A surface built from strands and loops poses a mixed chemical problem: a binder must cover oily side chains without depriving nearby backbone groups and charges of their polar partners. Here that surface belongs to the Streptomyces proteinase inhibitor I36 SMPI, and the design is a helical minibinder of 66 residues. Every structure and binding outcome is computed, with nothing measured.

Target sequence: MRKTFLAATLAATALVPATAPTSGAAPAAPQEPTAQEHSRSAPRSAPAGLAPCGAGQLCLWAKSDFTGARQVHELSTVDIESCVPLPAGHHAQALVNRTGRPVTTYQSAECAETGEFETYPGGGTWVPRSPYAVRAFKIWES

Starting binder: QPYDDPNFTEEDEEEVFAIVEEEYLKNGGFSDEFKAEMKKRSEEKQSARYYAYAIYAMSYLIELYQ

The two are predicted to dock like this:
Amino acid sequence: MRKTFLAATLAATALVPATAPTSGAAPAAPQEPTAQEHSRSAPRSAPAGLAPCGAGQLCLWAKSDFTGARQVHELSTVDIESCVPLPAGHHAQALVNRTGRPVTTYQSAECAETGEFETYPGGGTWVPRSPYAVRAFKIWES
Amino acid sequence: QPYDDPNFTEEDEEEVFAIVEEEYLKNGGFSDEFKAEMKKRSEEKQSARYYAYAIYAMSYLIELYQ
């Protein structure tokens, strides 16, 4: 993330301890010695509080458009090629697959193919709106 | 194992977030016209991730600022 907004470097005025500390009282120029402005230059592309889905993760959200309760499933802890039901009473309507593996989502909590299901490739698939409530998934080796 | 959409770069990610954040700060929300514009940009870049990330950023900012 680039923070090129802080190119203004008026700090040079601090080198002049002249007599009357008329020190360019405005040296501050920035006058922002205090402002919260300096924090605005911080990178915000990856929000920390609702952190984006990380590498090796399958992330599911209860509501569309990546809202509501979020579940994170690590590839390293999930049983591969096995049905993984979401906890009882939970479902997902949005997901991000960053596992590097194909993931099939199922309307069926038993991964039955009698309901809706869809396989999403592992190359960073972002699905803001599943056409059905997801109740289970499988992560495939390939 | 390449994971990223080659048409959606790190600079694009920064740009989309900045665009969405500015829109939120100015208007307090996102109109259908704004969403359509972001979708149009996504199509022009041939990058579905562009729009999906824009949707993510919109939802994130709404929850962050209430």

Substitutions always refer to the binder. Each variant is made from and compared with the running best, initially the starting design, which has no reliable placement on the target.

Q: What does R49L+I55N+S59N do in the binder's third helix?

A: Predicted binding is weaker. The helix loses a positive charge and gains two amides, one in place of a hydrophobic side chain. Neither design docks convincingly, so contacts cannot explain the difference.

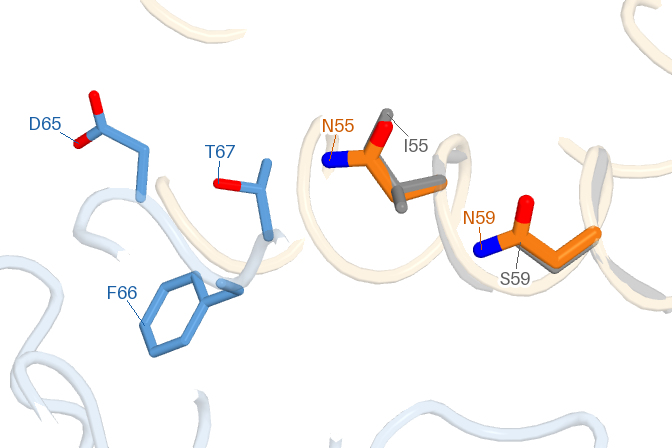
I55N+S59N near target Asp65, Phe66 and Thr67, with old side chains gray, new ones orange and target residues blue. In every panel, a dashed line is a polar contact in that particular model; a bond that most other predictions lack is treated as absent in the text.

Q: How does Y53F+L64S fare in the same helix?

A: Predicted binding is essentially unchanged. Removing the hydroxyl of binder Tyr53 and shrinking Leu64 leaves the placement unresolved, and the starting design stays.

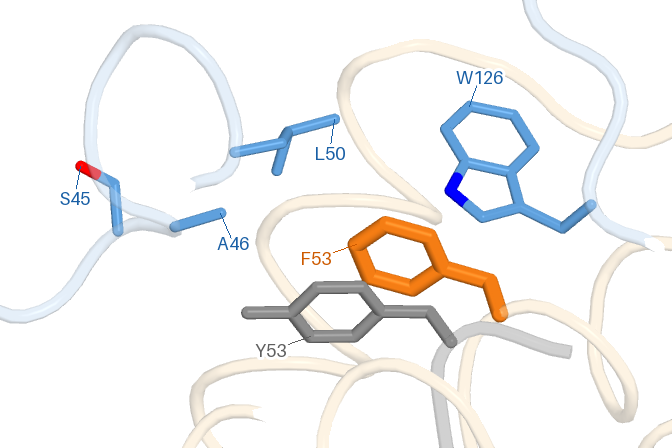
Y53F with target Ser45, Ala46, Leu50 and Trp126.

Q: What if Y56I+Y60R replaces two tyrosines?

A: The pair is predicted to destabilize the complex. Losing two rings may remove useful packing surface, although there is no dependable pose to check this against.

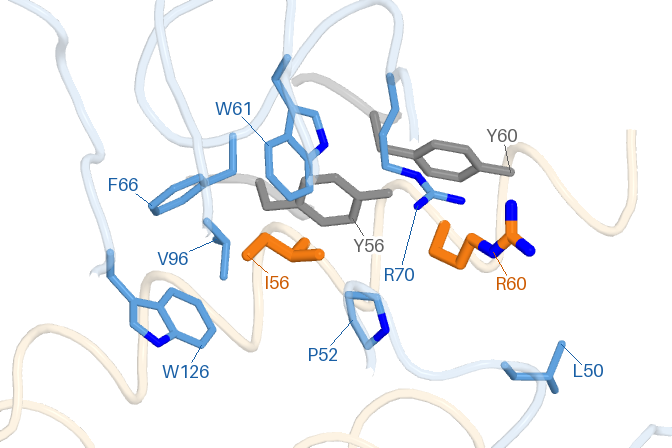
Y56I+Y60R among target Leu50, Pro52, Trp61, Phe66 and Trp126.

Q: What follows from D4N+E10R, in the opening loop and first helix?

A: The modelled interface improves, making this the running best. A credible pose appears, in which binder Asn4 grazes target Pro121 and binder Arg10 has no consistent partner. Such sparse contact explains little; reducing the binder's negative charge may contribute.

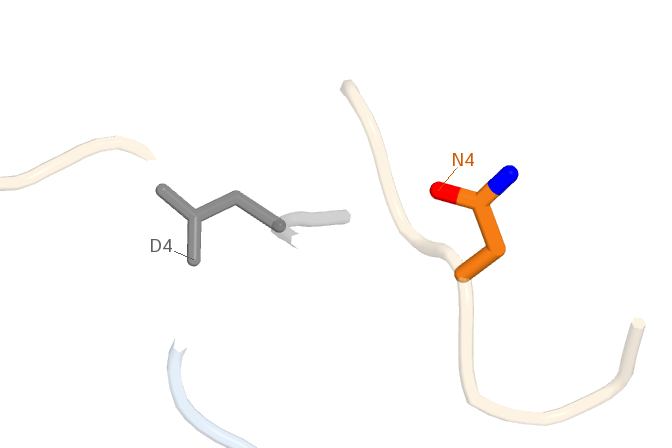
D4N, with no target residue near enough to be drawn.

Q: How does the complex respond to Y3L+Y60R?

A: Predicted binding is much weaker. In the running best, binder Tyr3 rests against target Tyr120, Thr125 and Val127, while binder Tyr60 covers target Leu50, Ala51 and Pro52. The variant has no clear placement. Arginine plausibly suits that second, nonpolar patch poorly, but either substitution could be responsible.

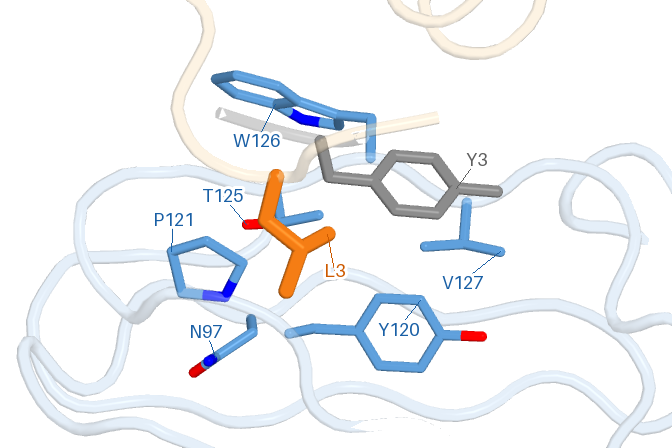
Y3L beside target Tyr120, Thr125 and Val127.

Q: What is the effect of R49L+Y56Q+L64E?

A: The modelled interface deteriorates sharply, and the pose becomes uncertain. Binder Arg49 had leaned on target Trp126, and binder Leu64 had brushed target Leu50. Binder Tyr56 had the most to lose, sitting among target Pro52, Phe66, Val96 and Trp126, where a polar glutamine probably makes a poor substitute for a ring.

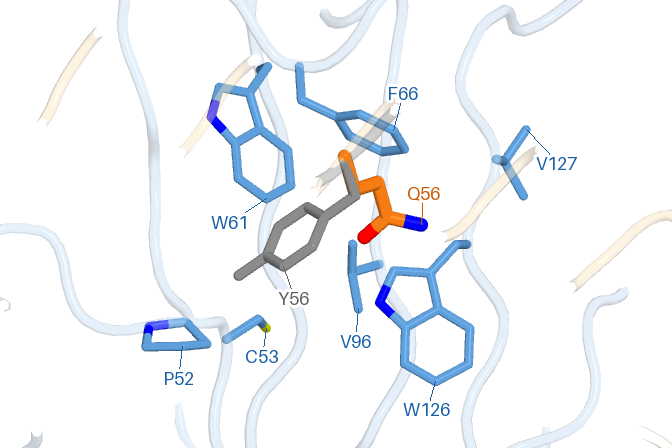
Y56Q amid target Pro52, Phe66, Val96 and Trp126.

Q: Where does Y3H+E63Y lead?

A: To weaker predicted binding, with no trustworthy pose. Histidine offers less hydrophobic surface than binder Tyr3 to target Tyr120 and Val127. Binder Glu63 had no persistent contact to lose, though its replacement may still matter.

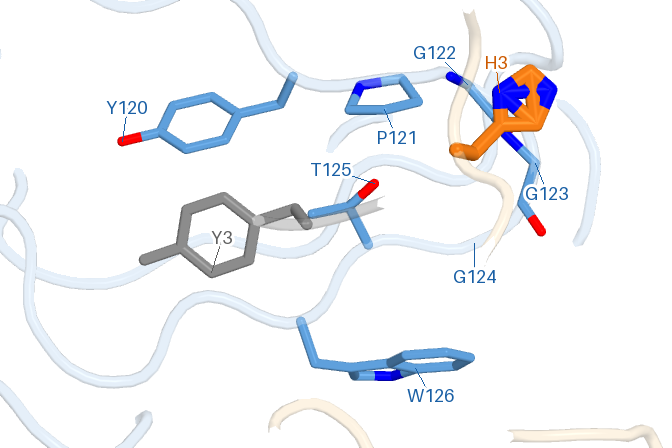
Y3H along the target stretch from Tyr120 to Trp126.

Q: What happens with Y3I+N4R+Y60W?

A: The modelled interface improves greatly, and all three substitutions are carried forward. Binder Trp60 keeps the tyrosine's contacts with target Leu50, Ala51 and Pro52, reaches target Pro47, and hydrogen bonds to the Leu50 backbone. An indole offers both a broad face and an NH donor, which seems well matched to this patch.

The binder also repositions. Its residues 3 and 4 lose their contacts, its Arg49 leaves target Trp126, and its Ser59 switches a hydrogen bond from the backbone of target Asp65 to that of Phe66. Binder Trp60 is a plausible contributor, but its effect is not isolated.

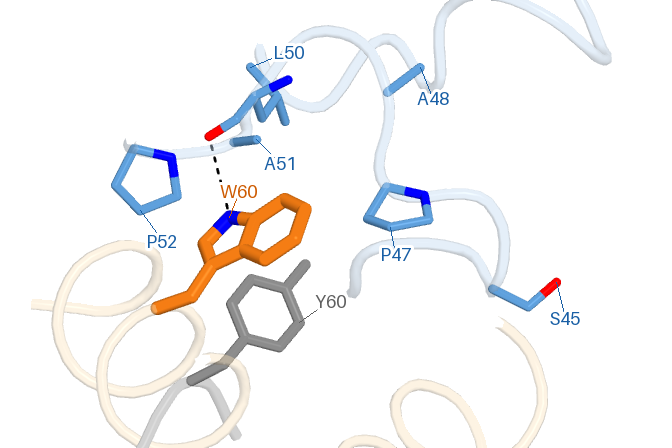
Y60W with target Pro47, Leu50, Ala51 and Pro52.

Q: How does Y53H+L61M compare?

A: It is predicted to destabilize the complex. Binder His53 lies against target Trp126 as the tyrosine did, and neither side chain at binder position 61 engages the target. The pose moves and even adds packing elsewhere, so the contacts leave this result unexplained.

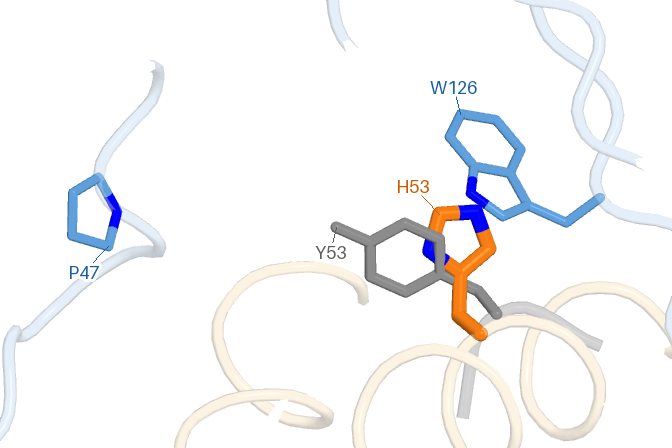
Y53H near target Pro47 and Trp126.

Q: What comes of E21M+I55L+S59V?

A: Predicted binding becomes far weaker, and the docking is no longer reliable. Binder Glu21 had hydrogen bonded to the backbone of target Arg44, and binder Ser59 to that of target Phe66. Methionine and valine side chains cannot reproduce those bonds. Leucine also alters the shape that binder Ile55 presented to target Asp65, Phe66 and Pro128, so all three are suspects.

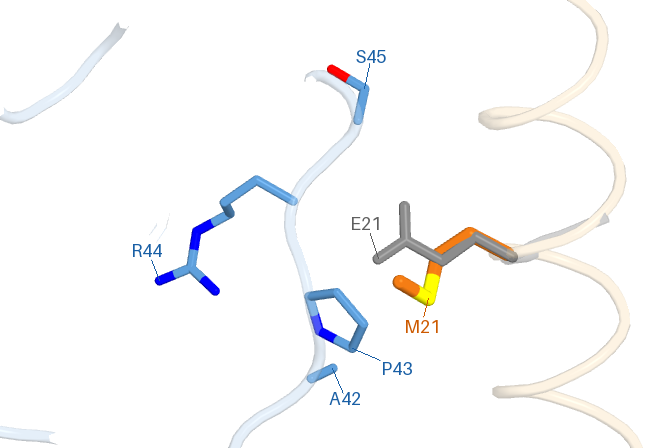
E21M beside target Ala42, Pro43, Arg44 and Ser45.

Q: And what of E13R+W60M+Y65W?

A: This set is predicted to destabilize the complex severely, leaving no settled pose. Binder Glu13 had only skimmed target Trp126, and binder Tyr65 the target stretch from Ser41 to Pro43. The likeliest cost is at binder position 60, where methionine is hydrophobic but lacks both the ring and the donor of tryptophan.

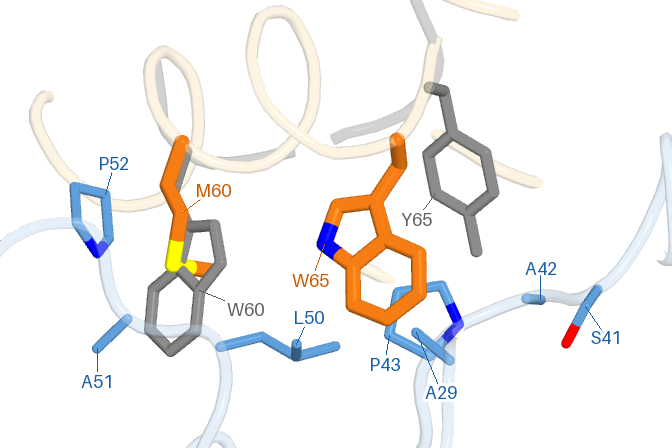
W60M+Y65W with target Ser41 to Pro43 and Leu50 to Pro52.

Q: What does R4K+E13W bring?

A: Much weaker predicted binding, and an uncertain placement. Binder Arg4 had no regular partner, and lysine preserves its charge. A bulky tryptophan replacing binder Glu13 might crowd target Trp126, but the light earlier contact is thin evidence.

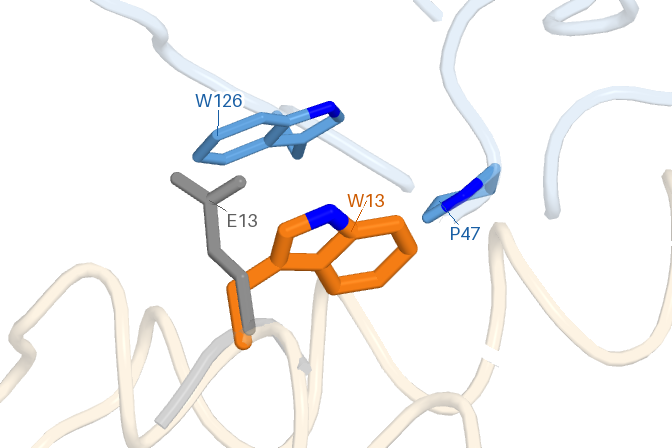
E13W near target Pro47 and Trp126.

Q: How does I3Y+R49Q affect the complex?

A: It is predicted to stabilize the complex greatly and becomes the running best. Where binder Arg49 only grazed target Gly124, binder Gln49 lies against target Thr125 and Trp126 and hydrogen bonds to the Trp126 backbone. A neutral amide seems a good partner for this strand.

Unlike the disengaged isoleucine, binder Tyr3 meets target Gly123 and forms a backbone-to-backbone hydrogen bond, which does not itself require tyrosine. Binder Arg4 also bonds to that glycine's backbone, and binder Tyr56 reaches target Trp61. The two substitutions cannot be credited separately.

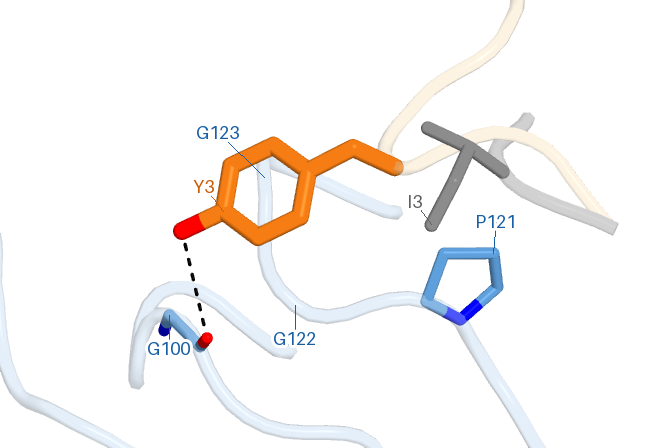
I3Y beside target Gly100, Pro121, Gly122 and Gly123.

Q: What results from Y3R+R4E+S59A?

A: The modelled interface holds about level, so the running best stays. Binder Ala59 still touches target Phe66 but loses the serine's hydrogen bond. In the binder's loop, Arg3 contacts target Gly123 and Trp126, and the earlier hydrogen bonds give way to backbone bonds from binder Pro2 and Glu4 to target Gly123 and Gly124, respectively. Gains and losses may cancel.

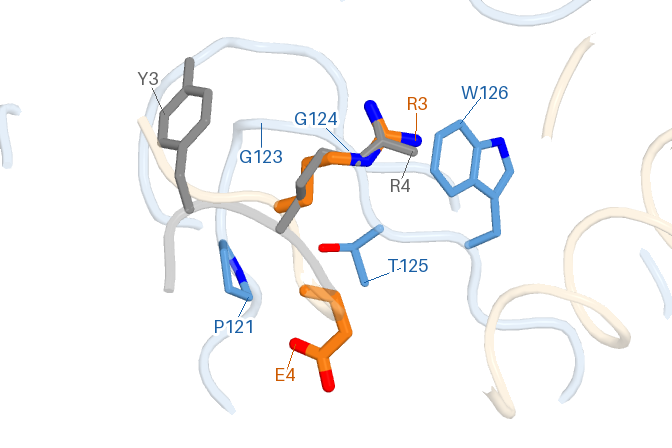
Y3R+R4E with target Pro121 and Gly123 to Trp126.

Q: How does the design fare with A52P+Y56L?

A: The modelled interface deteriorates. Binder Leu56 retains contact with target Pro52, Trp61 and Phe66, but loses target Val96 and Trp126, along with the tyrosine's hydrogen bond to the target Cys53 backbone. Binder Trp60 also lets go of target Leu50. The new proline keeps the alanine's contacts with target Trp126 and Pro128, though it may strain the helix.

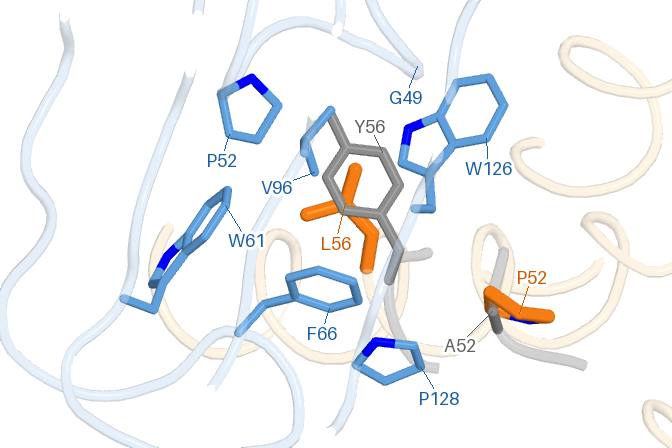
A52P+Y56L among target Pro52, Trp61, Phe66, Val96, Trp126 and Pro128.

Q: What happens when Q49T+Y53I introduces two branched side chains?

A: Predicted binding is far weaker, with no dependable pose. Binder Gln49 and Tyr53 had both rested on target Trp126. Threonine may be too short for the glutamine's hydrogen bond, while isoleucine lacks an aromatic face, and both are generally less comfortable in helices than glutamine.

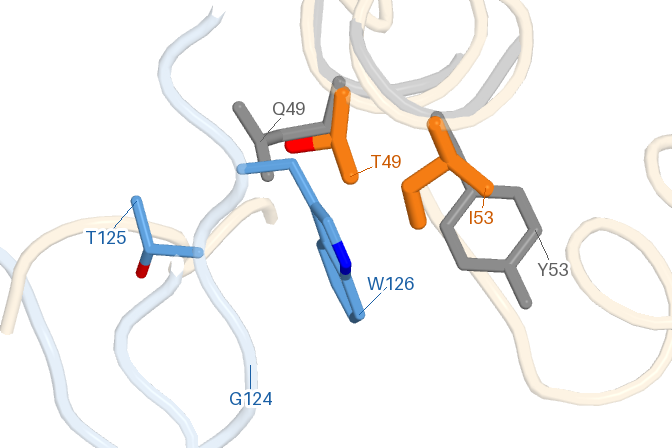
Q49T+Y53I beside target Gly124, Thr125 and Trp126.

Q: What does adding positive charge through Y3R+E63R+Y65K do?

A: It is predicted to destabilize the complex. Binder Glu63 had formed a salt bridge with target Arg70, whereas its replacement merely brushes target Leu50 and Gly68. Binder residue 3 trades its bond to target Gly123 for a glancing contact with target Pro121, binder residue 65 stays unengaged, and the pose shifts. Because Y3R was tolerated in another combination, the charge reversal is the more likely cause.

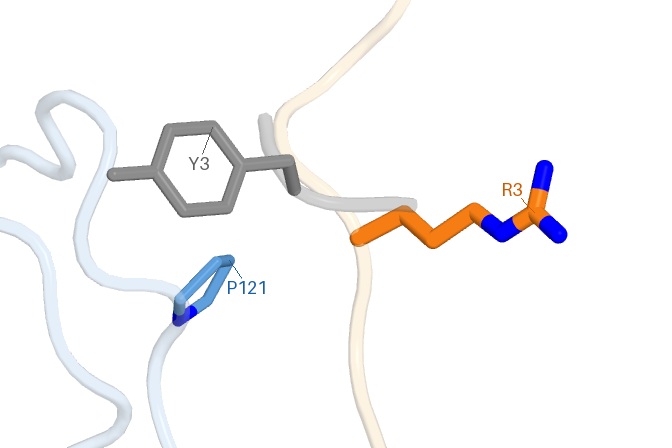
Y3R near target Pro121.

The best design overall comes from the I3Y+R49Q variant. With its original Tyr3 restored, it differs from the start by D4R+E10R+R49Q+Y60W, and has a confidently modelled interface and much stronger predicted binding.

Final binder: QPYRDPNFTREDEEEVFAIVEEEYLKNGGFSDEFKAEMKKRSEEKQSAQYYAYAIYAMSWLIELYQ

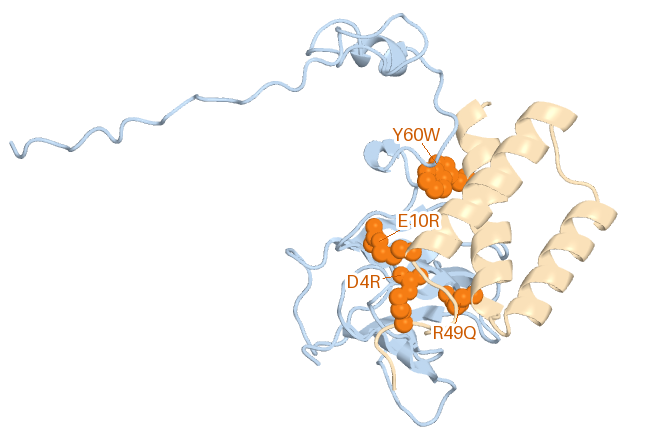
The whole final complex, with the target pale blue, the binder pale orange and side chains that differ from the start as orange spheres.

Against this target, the predictions favor a helix whose side chains combine nonpolar packing with hydrogen bonds to the target's backbone. Binder Tyr56 sits among target Pro52, Trp61, Phe66, Val96 and Trp126 while bonding to target Cys53. Binder Trp60 covers target Ala46, Pro47 and Leu50 to Pro52 while bonding to Leu50. Around target Trp126, the favored binder residues are an amide at 49, a small alanine at 52 and an aromatic ring at 53, supported by Phe8 and Glu13.

Beside this core, the models favor binder Ile55 and a small residue at 59 against target Phe66, and an acid at binder position 63 facing target Arg70. Binder positions 3 and 4 accept more variety, with alternative ways of meeting the target backbone around Gly123. The predictions discourage nonaromatic replacements at binder positions 56 and 60, branched residues at 49, 53 and 59, extra bulk at 13 and positive charge at 63. Since every variant combines substitutions, each of these preferences remains an inference.